Designing a minibinder against a bacterial PAS fold-4 protein

The target is a bacterial protein containing a PAS fold-4 domain. Its site combines a helical stretch, neighboring strands and the loops around them. The binder is an 84-residue minibinder that faces the site with two helices. All structures and outcomes here are computed predictions, not experimental measurements.

Target sequence: MDSGTLQTAITGQVQMIGLSLALTLPFLFKKSKPDKKSLASPIKQVDPIAELRAEVATLQAENAALRIDLHQNQSIQGATLERFRTTFYEIPLPCFTVNDHGHVIEWNRACEAFFNLPEHQAIDRPMADILGQGIFRNDAEGMIYMVFLGMNPQPIEIDLQQGQQTRIVKWFASPIMNRSGQVVGALNTLAIIPKNEISNQN

Starting binder sequence: DDIDYKSFMRSLQKLFFEVVSFELSEPNLSKEGKEEIKEDIERFLRKYKKFLDDNDDDDDDDDDDRELYKGLDKLEAIIKEHFD

Folding the sequences together gives this model.
Amino acid sequence: MDSGTLQTAITGQVQMIGLSLALTLPFLFKKSKPDKKSLASPIKQVDPIAELRAEVATLQAENAALRIDLHQNQSIQGATLERFRTTFYEIPLPCFTVNDHGHVIEWNRACEAFFNLPEHQAIDRPMADILGQGIFRNDAEGMIYMVFLGMNPQPIEIDLQQGQQTRIVKWFASPIMNRSGQVVGALNTLAIIPKNEISNQN
Amino acid sequence: DDIDYKSFMRSLQKLFFEVVSFELSEPNLSKEGKEEIKEDIERFLRKYKKFLDDNDDDDDDDDDDRELYKGLDKLEAIIKEHFD
Repeated sequence: MDSGTLQTAITGQVQMIGLSLALTLPFLFKKSKPDKKSLASPIKQVDPIAELRAEVATLQAENAALRIDLHQNQSIQGATLERFRTTFYEIPLPCFTVNDHGHVIEWNRACEAFFNLPEHQAIDRPMADILGQGIFRNDAEGMIYMVFLGMNPQPIEIDLQQGQQTRIVKWFASPIMNRSGQVVGALNTLAIIPKNEISNQN
Repeated sequence: DDIDYKSFMRSLQKLFFEVVSFELSEPNLSKEGKEEIKEDIERFLRKYKKFLDDNDDDDDDDDDDRELYKGLDKLEAIIKEHFD
């Protein structure tokens, strides 16, 4: 049951009463436009610097409040998230996650090195654009679709273009679940097939 | 969102194991490539063990913890199989 409904009703009743008083008070307070008090404040003498200092203080207070809200929103999840981030970002394997549209959510350090693409340039981009494989784009979309159905698709080989070279990598994907068992992302890793030059020998 | 990070780490460990098993099975794997894979497994093991130690204060998911420790055993076994 929503006890906020009772609190809202009580708050609304108080506001209506306060609003009625406010509507009558302004007219009774026409002397309250006693403006001399407001004008008597020494605002005009120190306006430029005092206004900037007040704005900085306001922005600093807003920043501090946002940091507290961020900390509170992450308070229970923060230790678990930090432990995961340390492991995920430093694992020596290119790993990244995508949403149900195939857009990058997370991009670990090995991905930054392997693709020569910093995390901030990878986030929110379609993975198919980063992998650069036009003929394999449908395979990428199909694989992500199957992962979001909760399946573990078979790994596939893709031709990854790096500069003028094409490398064959094996792409693995698996679902990421919330505690309700719903798929909220796809985890992807790449294995480099090291025999590219050896396939040329015989 | 309320991501299940223990399950996520288990999936990450499982995919890491599959990748290194695939790489170690390549018939043309060079000696340098094999040593790189060993180093990658050892680096992953250090991070994975730290994750397990840092999360050991939660008693709610003993089954998830057991699966995480099974992943540890698999990675140690692949090192013994291929590098002893």

Each mutant is made from the running best and compared with it, beginning with the starting binder. Numbered positions belong to the binder, while names such as F84 belong to the target unless marked otherwise.

The first mutant has Y to F at position 5, F to Y at 8 and L to I at 12 in helix 1, plus K to I at 47 in helix 2. The modelled interface improves. Position 5 still covers T80, L81 and F84, while the new hydroxyl at 8 allows a hydrogen bond to E106. Position 12 trades F88 for F84, and 47 keeps E90 but leaves T87. Less polar side chains at 5 and 47 may suit this largely hydrophobic face, though no substitution is isolated. This becomes the running best.

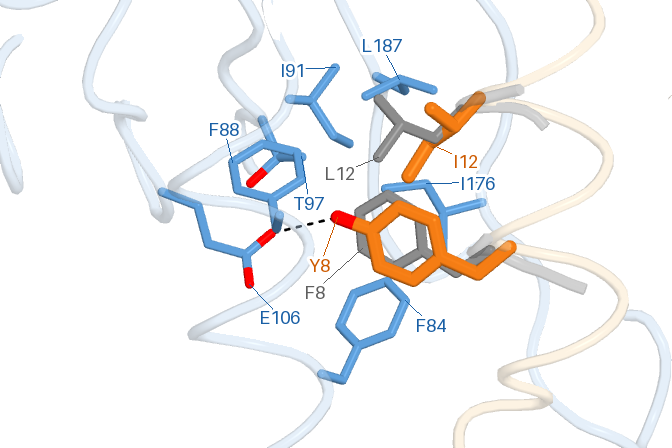
F to Y at position 8 and L to I at 12 near target F84, I91, E106 and L187, with old side chains gray, new ones orange and target residues blue. Only one of the repeated predictions is pictured each time, with dashes for its possible hydrogen bonds; a bond that most other predictions lack is treated as absent in the text.

With F to E at position 22 in helix 1 and N to S at 28 in the following loop, predicted binding is about unchanged. The glutamate gives up F172 and A191 but forms a salt bridge with K170, while the serine loses a hydrogen bond to N196. The charge pair may offset those losses. The running best stays.

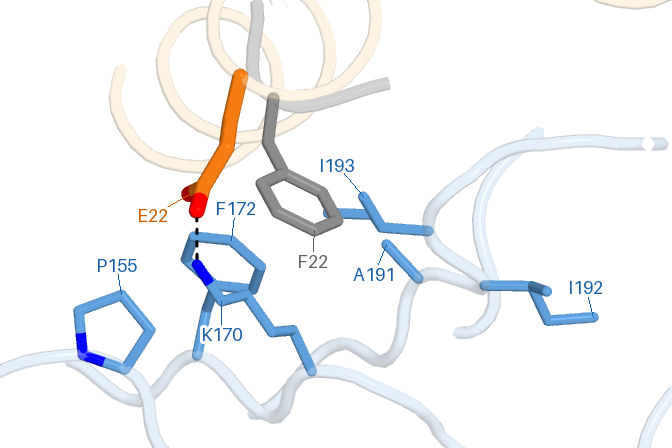
F to E at position 22, with target K170, F172, A191 and I193.

A mutant with D to N at position 4, L to I at 15, F to V at 44 and I to P at 47 is predicted to bind far worse. No reliable binding arrangement emerges, so its contacts are unknown. The leucine lay across the strands at S174, L187 and T189, and the phenylalanine covered I91 and P92. Proline inside helix 2 is a plausible culprit because it interrupts backbone hydrogen bonding.

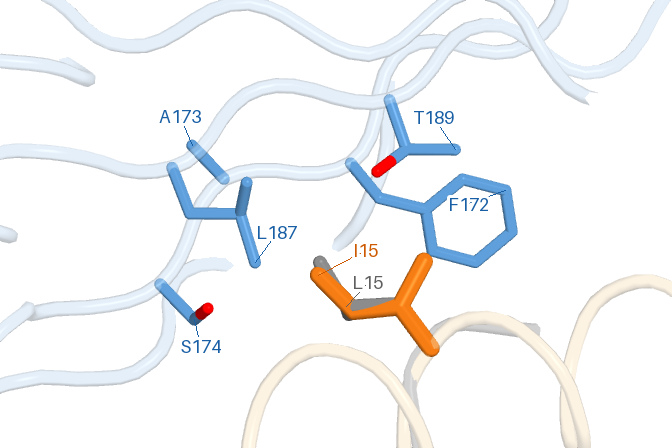
L to I at position 15, with target F172, S174, L187 and T189.

Substituting V to I at position 19 in helix 1 and E to N at 26 in the loop weakens the modelled interaction. Isoleucine meets the same L93, F172 and A191 as valine, and position 26 stays marginal. The binder's F22 loses A191, so the extra carbon may crowd its surroundings.

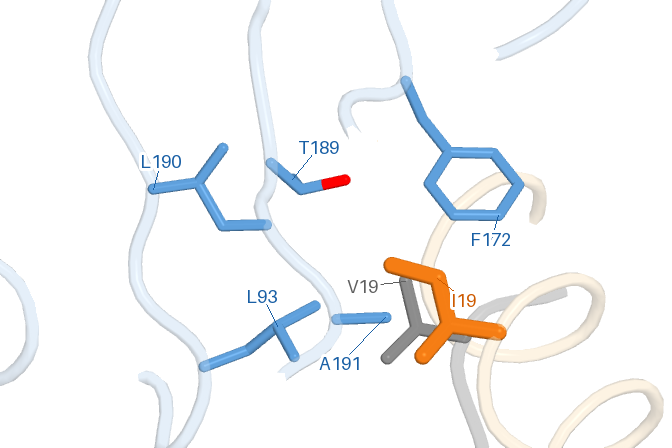
V to I at position 19, with target L93, F172 and A191.

The next mutant carries D to E at position 4, E to D at 18, D to S at 40 and R to H at 43. Its modelled interface deteriorates. Positions 18 and 43 keep F172 and P92 respectively, and the serine hydrogen bonds to the P92 backbone. In the N-terminal loop, however, position 4 slips from R179 and the binder's D2 loses its salt bridge there, which may account for the decline.

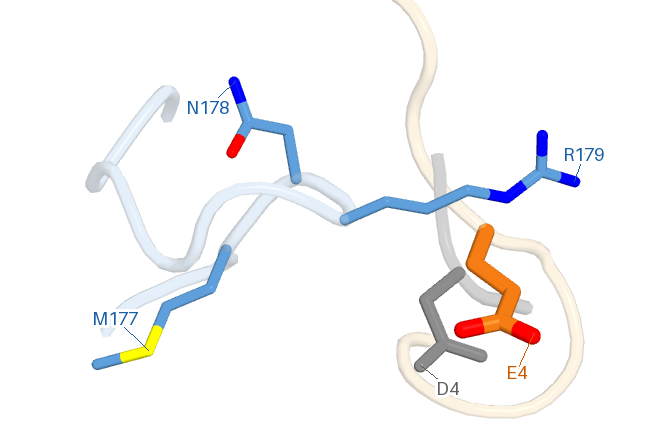
D to E at position 4, with target M177, N178 and R179.

With D to G at position 2 and Y to I at 8, the binder is predicted to bind more weakly. Glycine forfeits the salt bridge and backbone hydrogen bond to R179. Isoleucine still meets F84 and I176 but cannot hydrogen bond to E106. These polar losses come with no evident compensation.

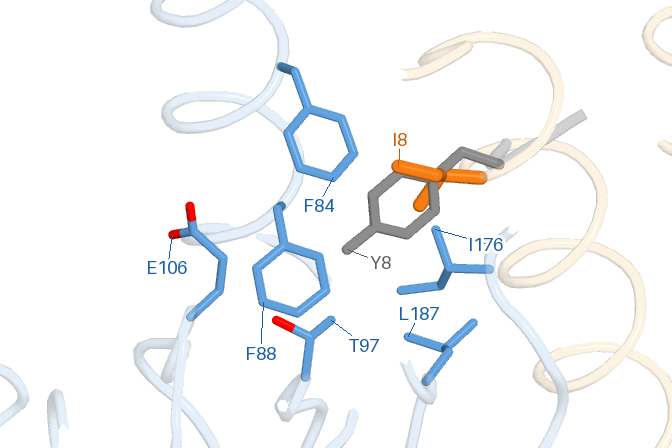
Y to I at position 8, with target F84, E106 and I176.

Combining E to A at position 23, E to D at 26, D to E at 40 and I to L at 47 makes the modelled interaction much weaker. The shortened side chain at 23 in helix 1 leaves A191, but 40 and 47 retain P92 and E90. The contacts do not explain so large a drop.

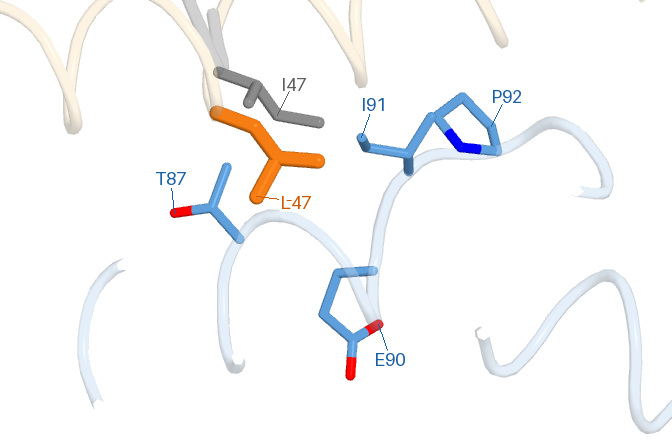
I to L at position 47, with target T87, E90, I91 and P92.

A mutant with D to E at position 4, V to L at 19, N to L at 28 and R to I at 43 is predicted to bind far more weakly. It cannot be placed on the target with confidence. Leucine at 28 cannot make the old side-chain hydrogen bond to N196, and leucine at 19 may be too large for the space between L93, F172 and A191.

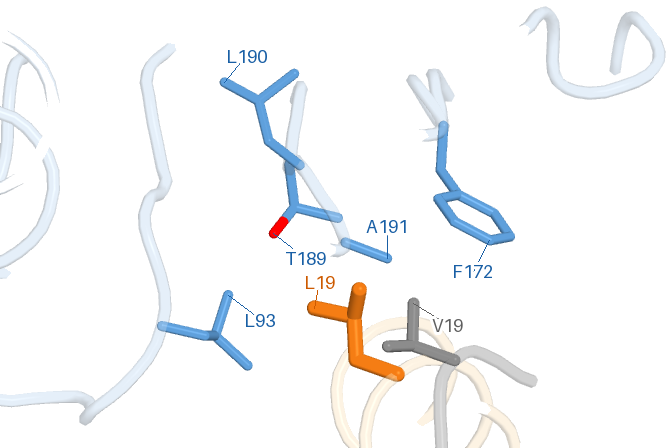
V to L at position 19, with target L93, F172 and A191.

When helix 1 takes Y to I at position 8, M to V at 9, F to Y at 16 and E to G at 18, the modelled interface deteriorates sharply. The bond to E106 goes, 9 and 18 make no lasting contact, and 16 keeps L93 but loses P92. Glycine and the β-branched residues may also destabilize the helix.

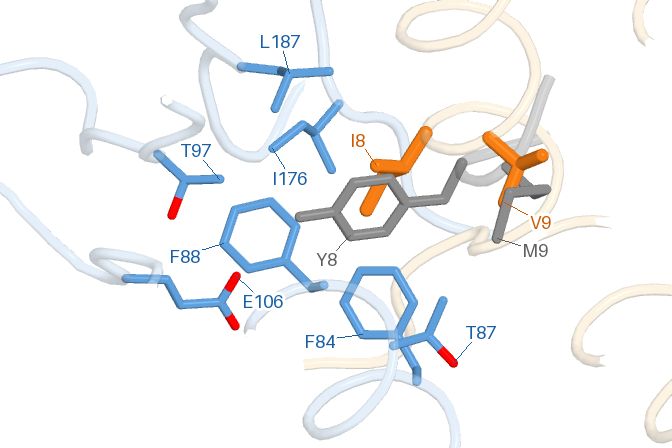
Y to I at position 8 and M to V at 9, with target F84, T87, E106 and I176.

Pairing D to S at position 1 with F to V at 16 strengthens the modelled interaction. The terminal serine settles against N178, and the valine keeps L93 while releasing P92. The binder's D4 regains a backbone hydrogen bond to M177 that the starting binder had. A smaller residue at 16 may let helix 1 seat more comfortably, although the serine could matter as much. Both are carried into the running best.

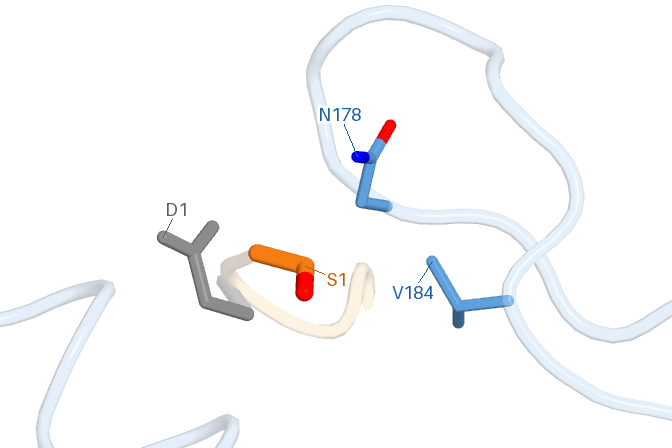
D to S at position 1, with target N178 and V184.

The mutant with D to Y at position 4, L to E at 15, V to F at 19 and F to L at 51 is predicted to bind much worse. No trustworthy complex results. Glutamate would put a charge against F172 and L187, and phenylalanine would add bulk at 19. The ring that covered R83, F84 and T87 from helix 2 is also gone. Any of these could contribute.

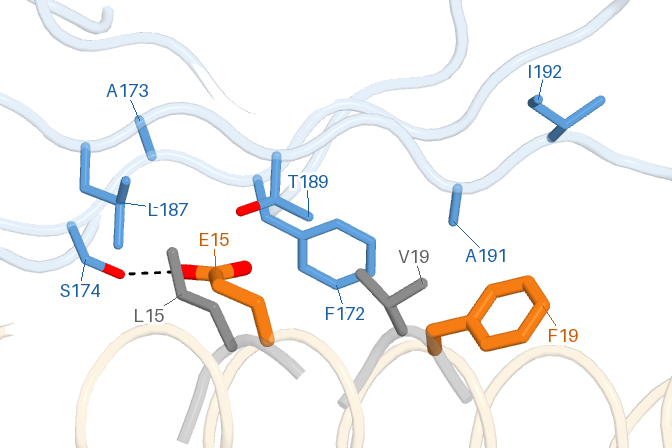
L to E at position 15 and V to F at 19, with target F172, L187, T189 and A191.

With V to L at position 16 and D to Y at 40, the modelled interaction gets far weaker. Both larger residues keep their partners, L93 for 16 and P92 and L93 for 40. Further along helix 2, the binder's F44 loses P92 and its F51 loses R83 and F84, suggesting that the added bulk levers this helix away.

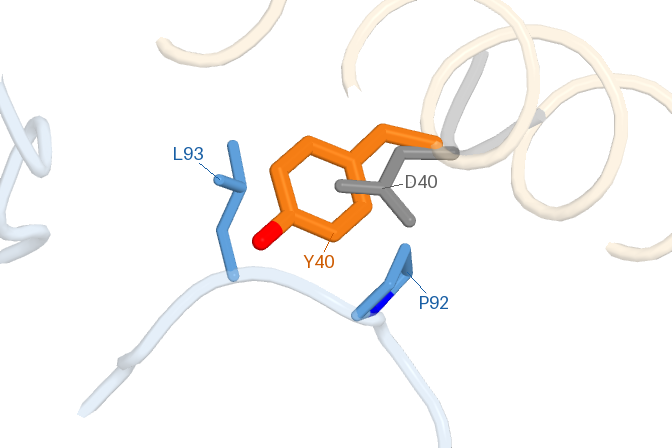
D to Y at position 40, with target P92 and L93.

Another mutant has D to G at position 2, Y to I at 8, R to A at 10 and L to H at 15, and is predicted to bind more tightly. Histidine keeps the leucine's strand contacts and adds hydrogen bonds to S174 and T189. Glycine retains the backbone bond to R179, isoleucine again gives up E106, and position 10 stays clear of the target. The substitutions at 2 and 8 did worse as a pair earlier, so histidine is a likely source of the gain, though position 10 and the background also differ. All four join the running best.

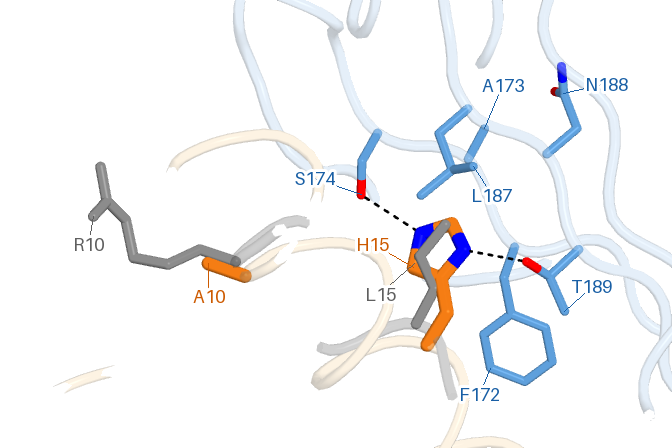
L to H at position 15 and R to A at 10, with target F172, S174, L187 and T189.

Introducing I to V at position 12, E to D at 18, E to N at 32 and I to V at 47 leaves the modelled interface about as good. The valines lose F84 and I91 respectively but keep their other partners. Position 18 still touches F172, and 32 in helix 2 makes no persistent contact. Modest trimming seems tolerated, and the running best stands.

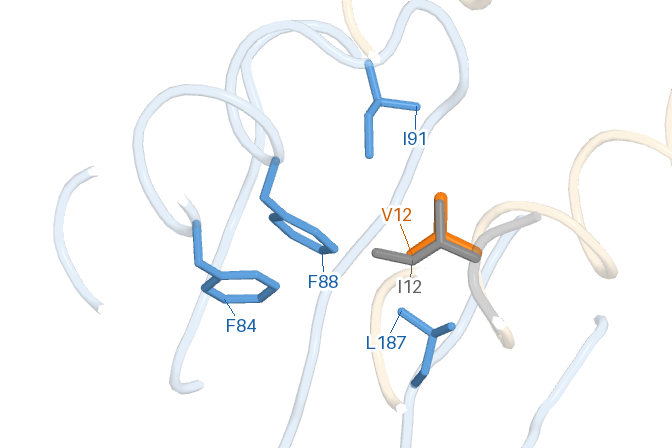
I to V at position 12, with target F84, F88, I91 and L187.

For I to D at position 3, F to V at 5, F to Q at 22 and F to L at 44, predicted binding holds roughly level. The aspartate forms a salt bridge with R179 as the N-terminal loop rearranges its hydrogen bonds. Position 5 loses L81, 22 moves from K170, A191 and I193 to F172, and 44 keeps I91 and P92. Gains and losses apparently balance, and the running best is kept.

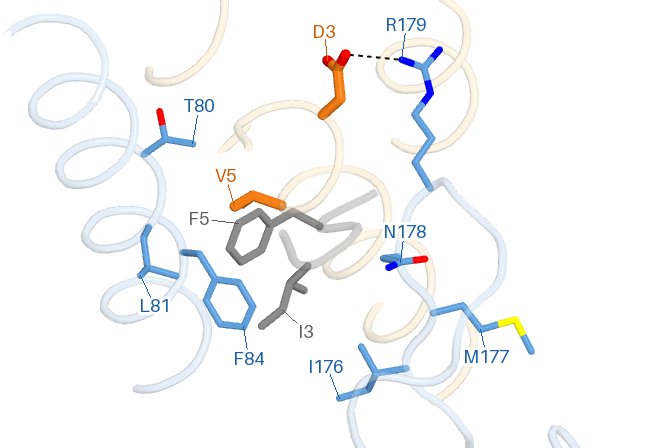
F to V at position 5 and I to D at 3, with target T80, L81, F84 and R179.

A mutant with G to I at position 2, F to A at 22, E to N at 23 and E to L at 32 is predicted to bind worse. Isoleucine reaches Q77, but 22 and 23 both disengage, costing the salt bridge from 23 to K195. Position 32 stays out of contact. The binder shifts on the target, perhaps because this end of helix 1 has lost its hold.

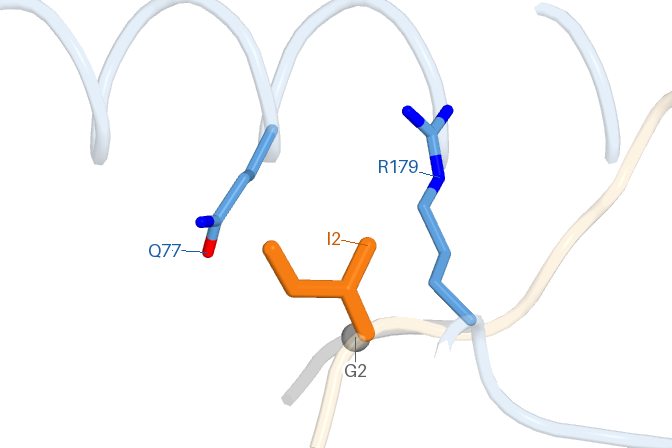
G to I at position 2, with target Q77 and R179.

The modelled interface deteriorates greatly with D to S at position 4, H to Q at 15, V to F at 16 and I to A at 47. Glutamine preserves the hydrogen bonds to S174 and T189 but covers less of the strands, so those bonds alone are apparently not enough. Serine loses the backbone bond to M177, and alanine no longer reaches E90 or I91. The phenylalanine adds bulk at L93 without finding a new partner.

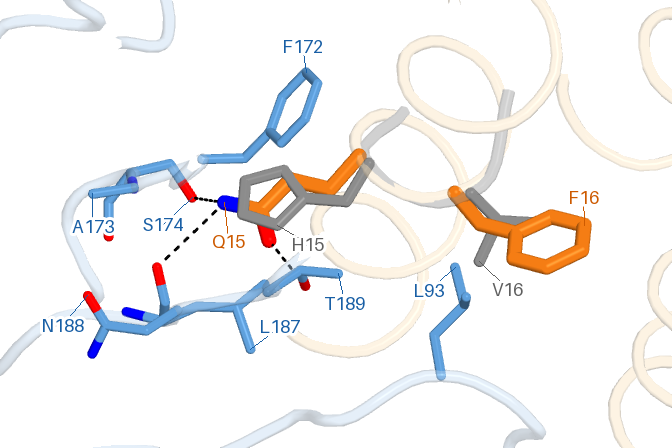
H to Q at position 15 and V to F at 16, with target L93, F172, S174 and T189.

With V to L at position 19, E to F at 23, F to M at 44 and N to L at 55, the binder is predicted to bind far more weakly. Methionine keeps I91 and P92, but the salt bridge to K195 and the hydrogen bond from 55 to R83 disappear. The binder moves, and both 16 and 19 lose L93, again consistent with crowding at 19.

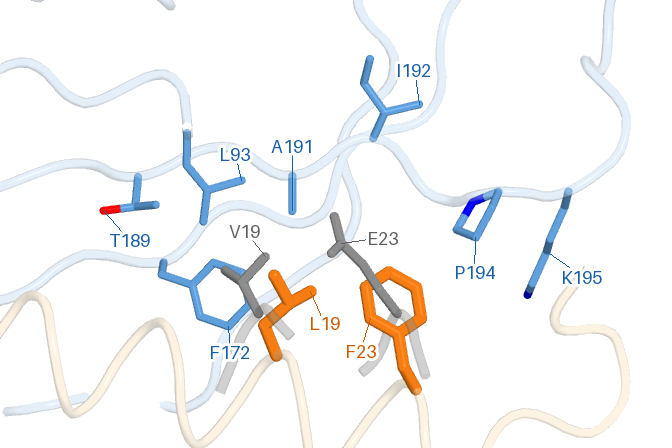
V to L at position 19 and E to F at 23, with target L93, F172, A191 and K195.

The best design overall is the mutant that introduced histidine at 15. Relative to the start, it carries the binder residues S1, G2, F5, I8, A10, I12, H15, V16 and I47. It is predicted to bind far better than the starting binder, with a confidently modelled interface.

Final binder sequence: SGIDFKSIMASIQKHVFEVVSFELSEPNLSKEGKEEIKEDIERFLRIYKKFLDDNDDDDDDDDDDRELYKGLDKLEAIIKEHFD

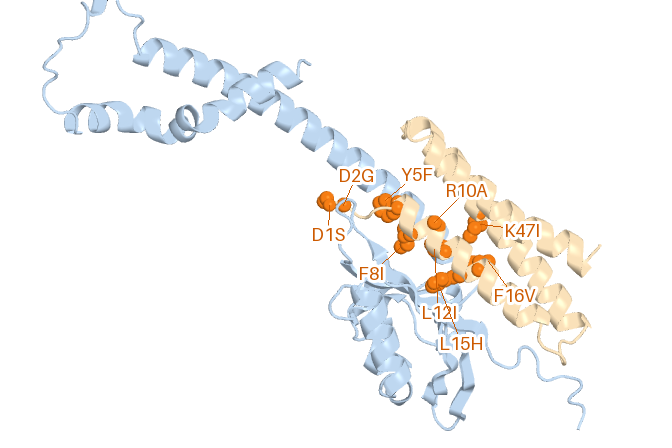
The whole final complex, with the target pale blue, the binder pale orange and side chains that differ from the start as orange spheres.

For this target, the predictions favor a hydrophobic face on helix 1, with positions 5, 8 and 12 covering L81, F84, F88, I91, I176 and L187. They favor histidine at 15, which both lies against the strands and hydrogen bonds to S174 and T189, and compact valines at 16 and 19 beside L93. On helix 2, they favor nonpolar residues at 44, 47 and 51 along the stretch from R83 to P92. The favored design secures its edges through backbone bonds from 2 and 4 to R179 and M177, glutamate at 23 against K195 and asparagine at 55 against R83. Position 22 accepts an aromatic or a long polar side chain.

The predictions argue against enlarging the valines at 16 and 19, adding bulk at 40, placing a negative charge at 15, putting proline or glycine inside the contacting helices, and removing the polar anchors at 23 and 55. Since every mutant combines substitutions, these preferences are inferred from patterns and not established one position at a time.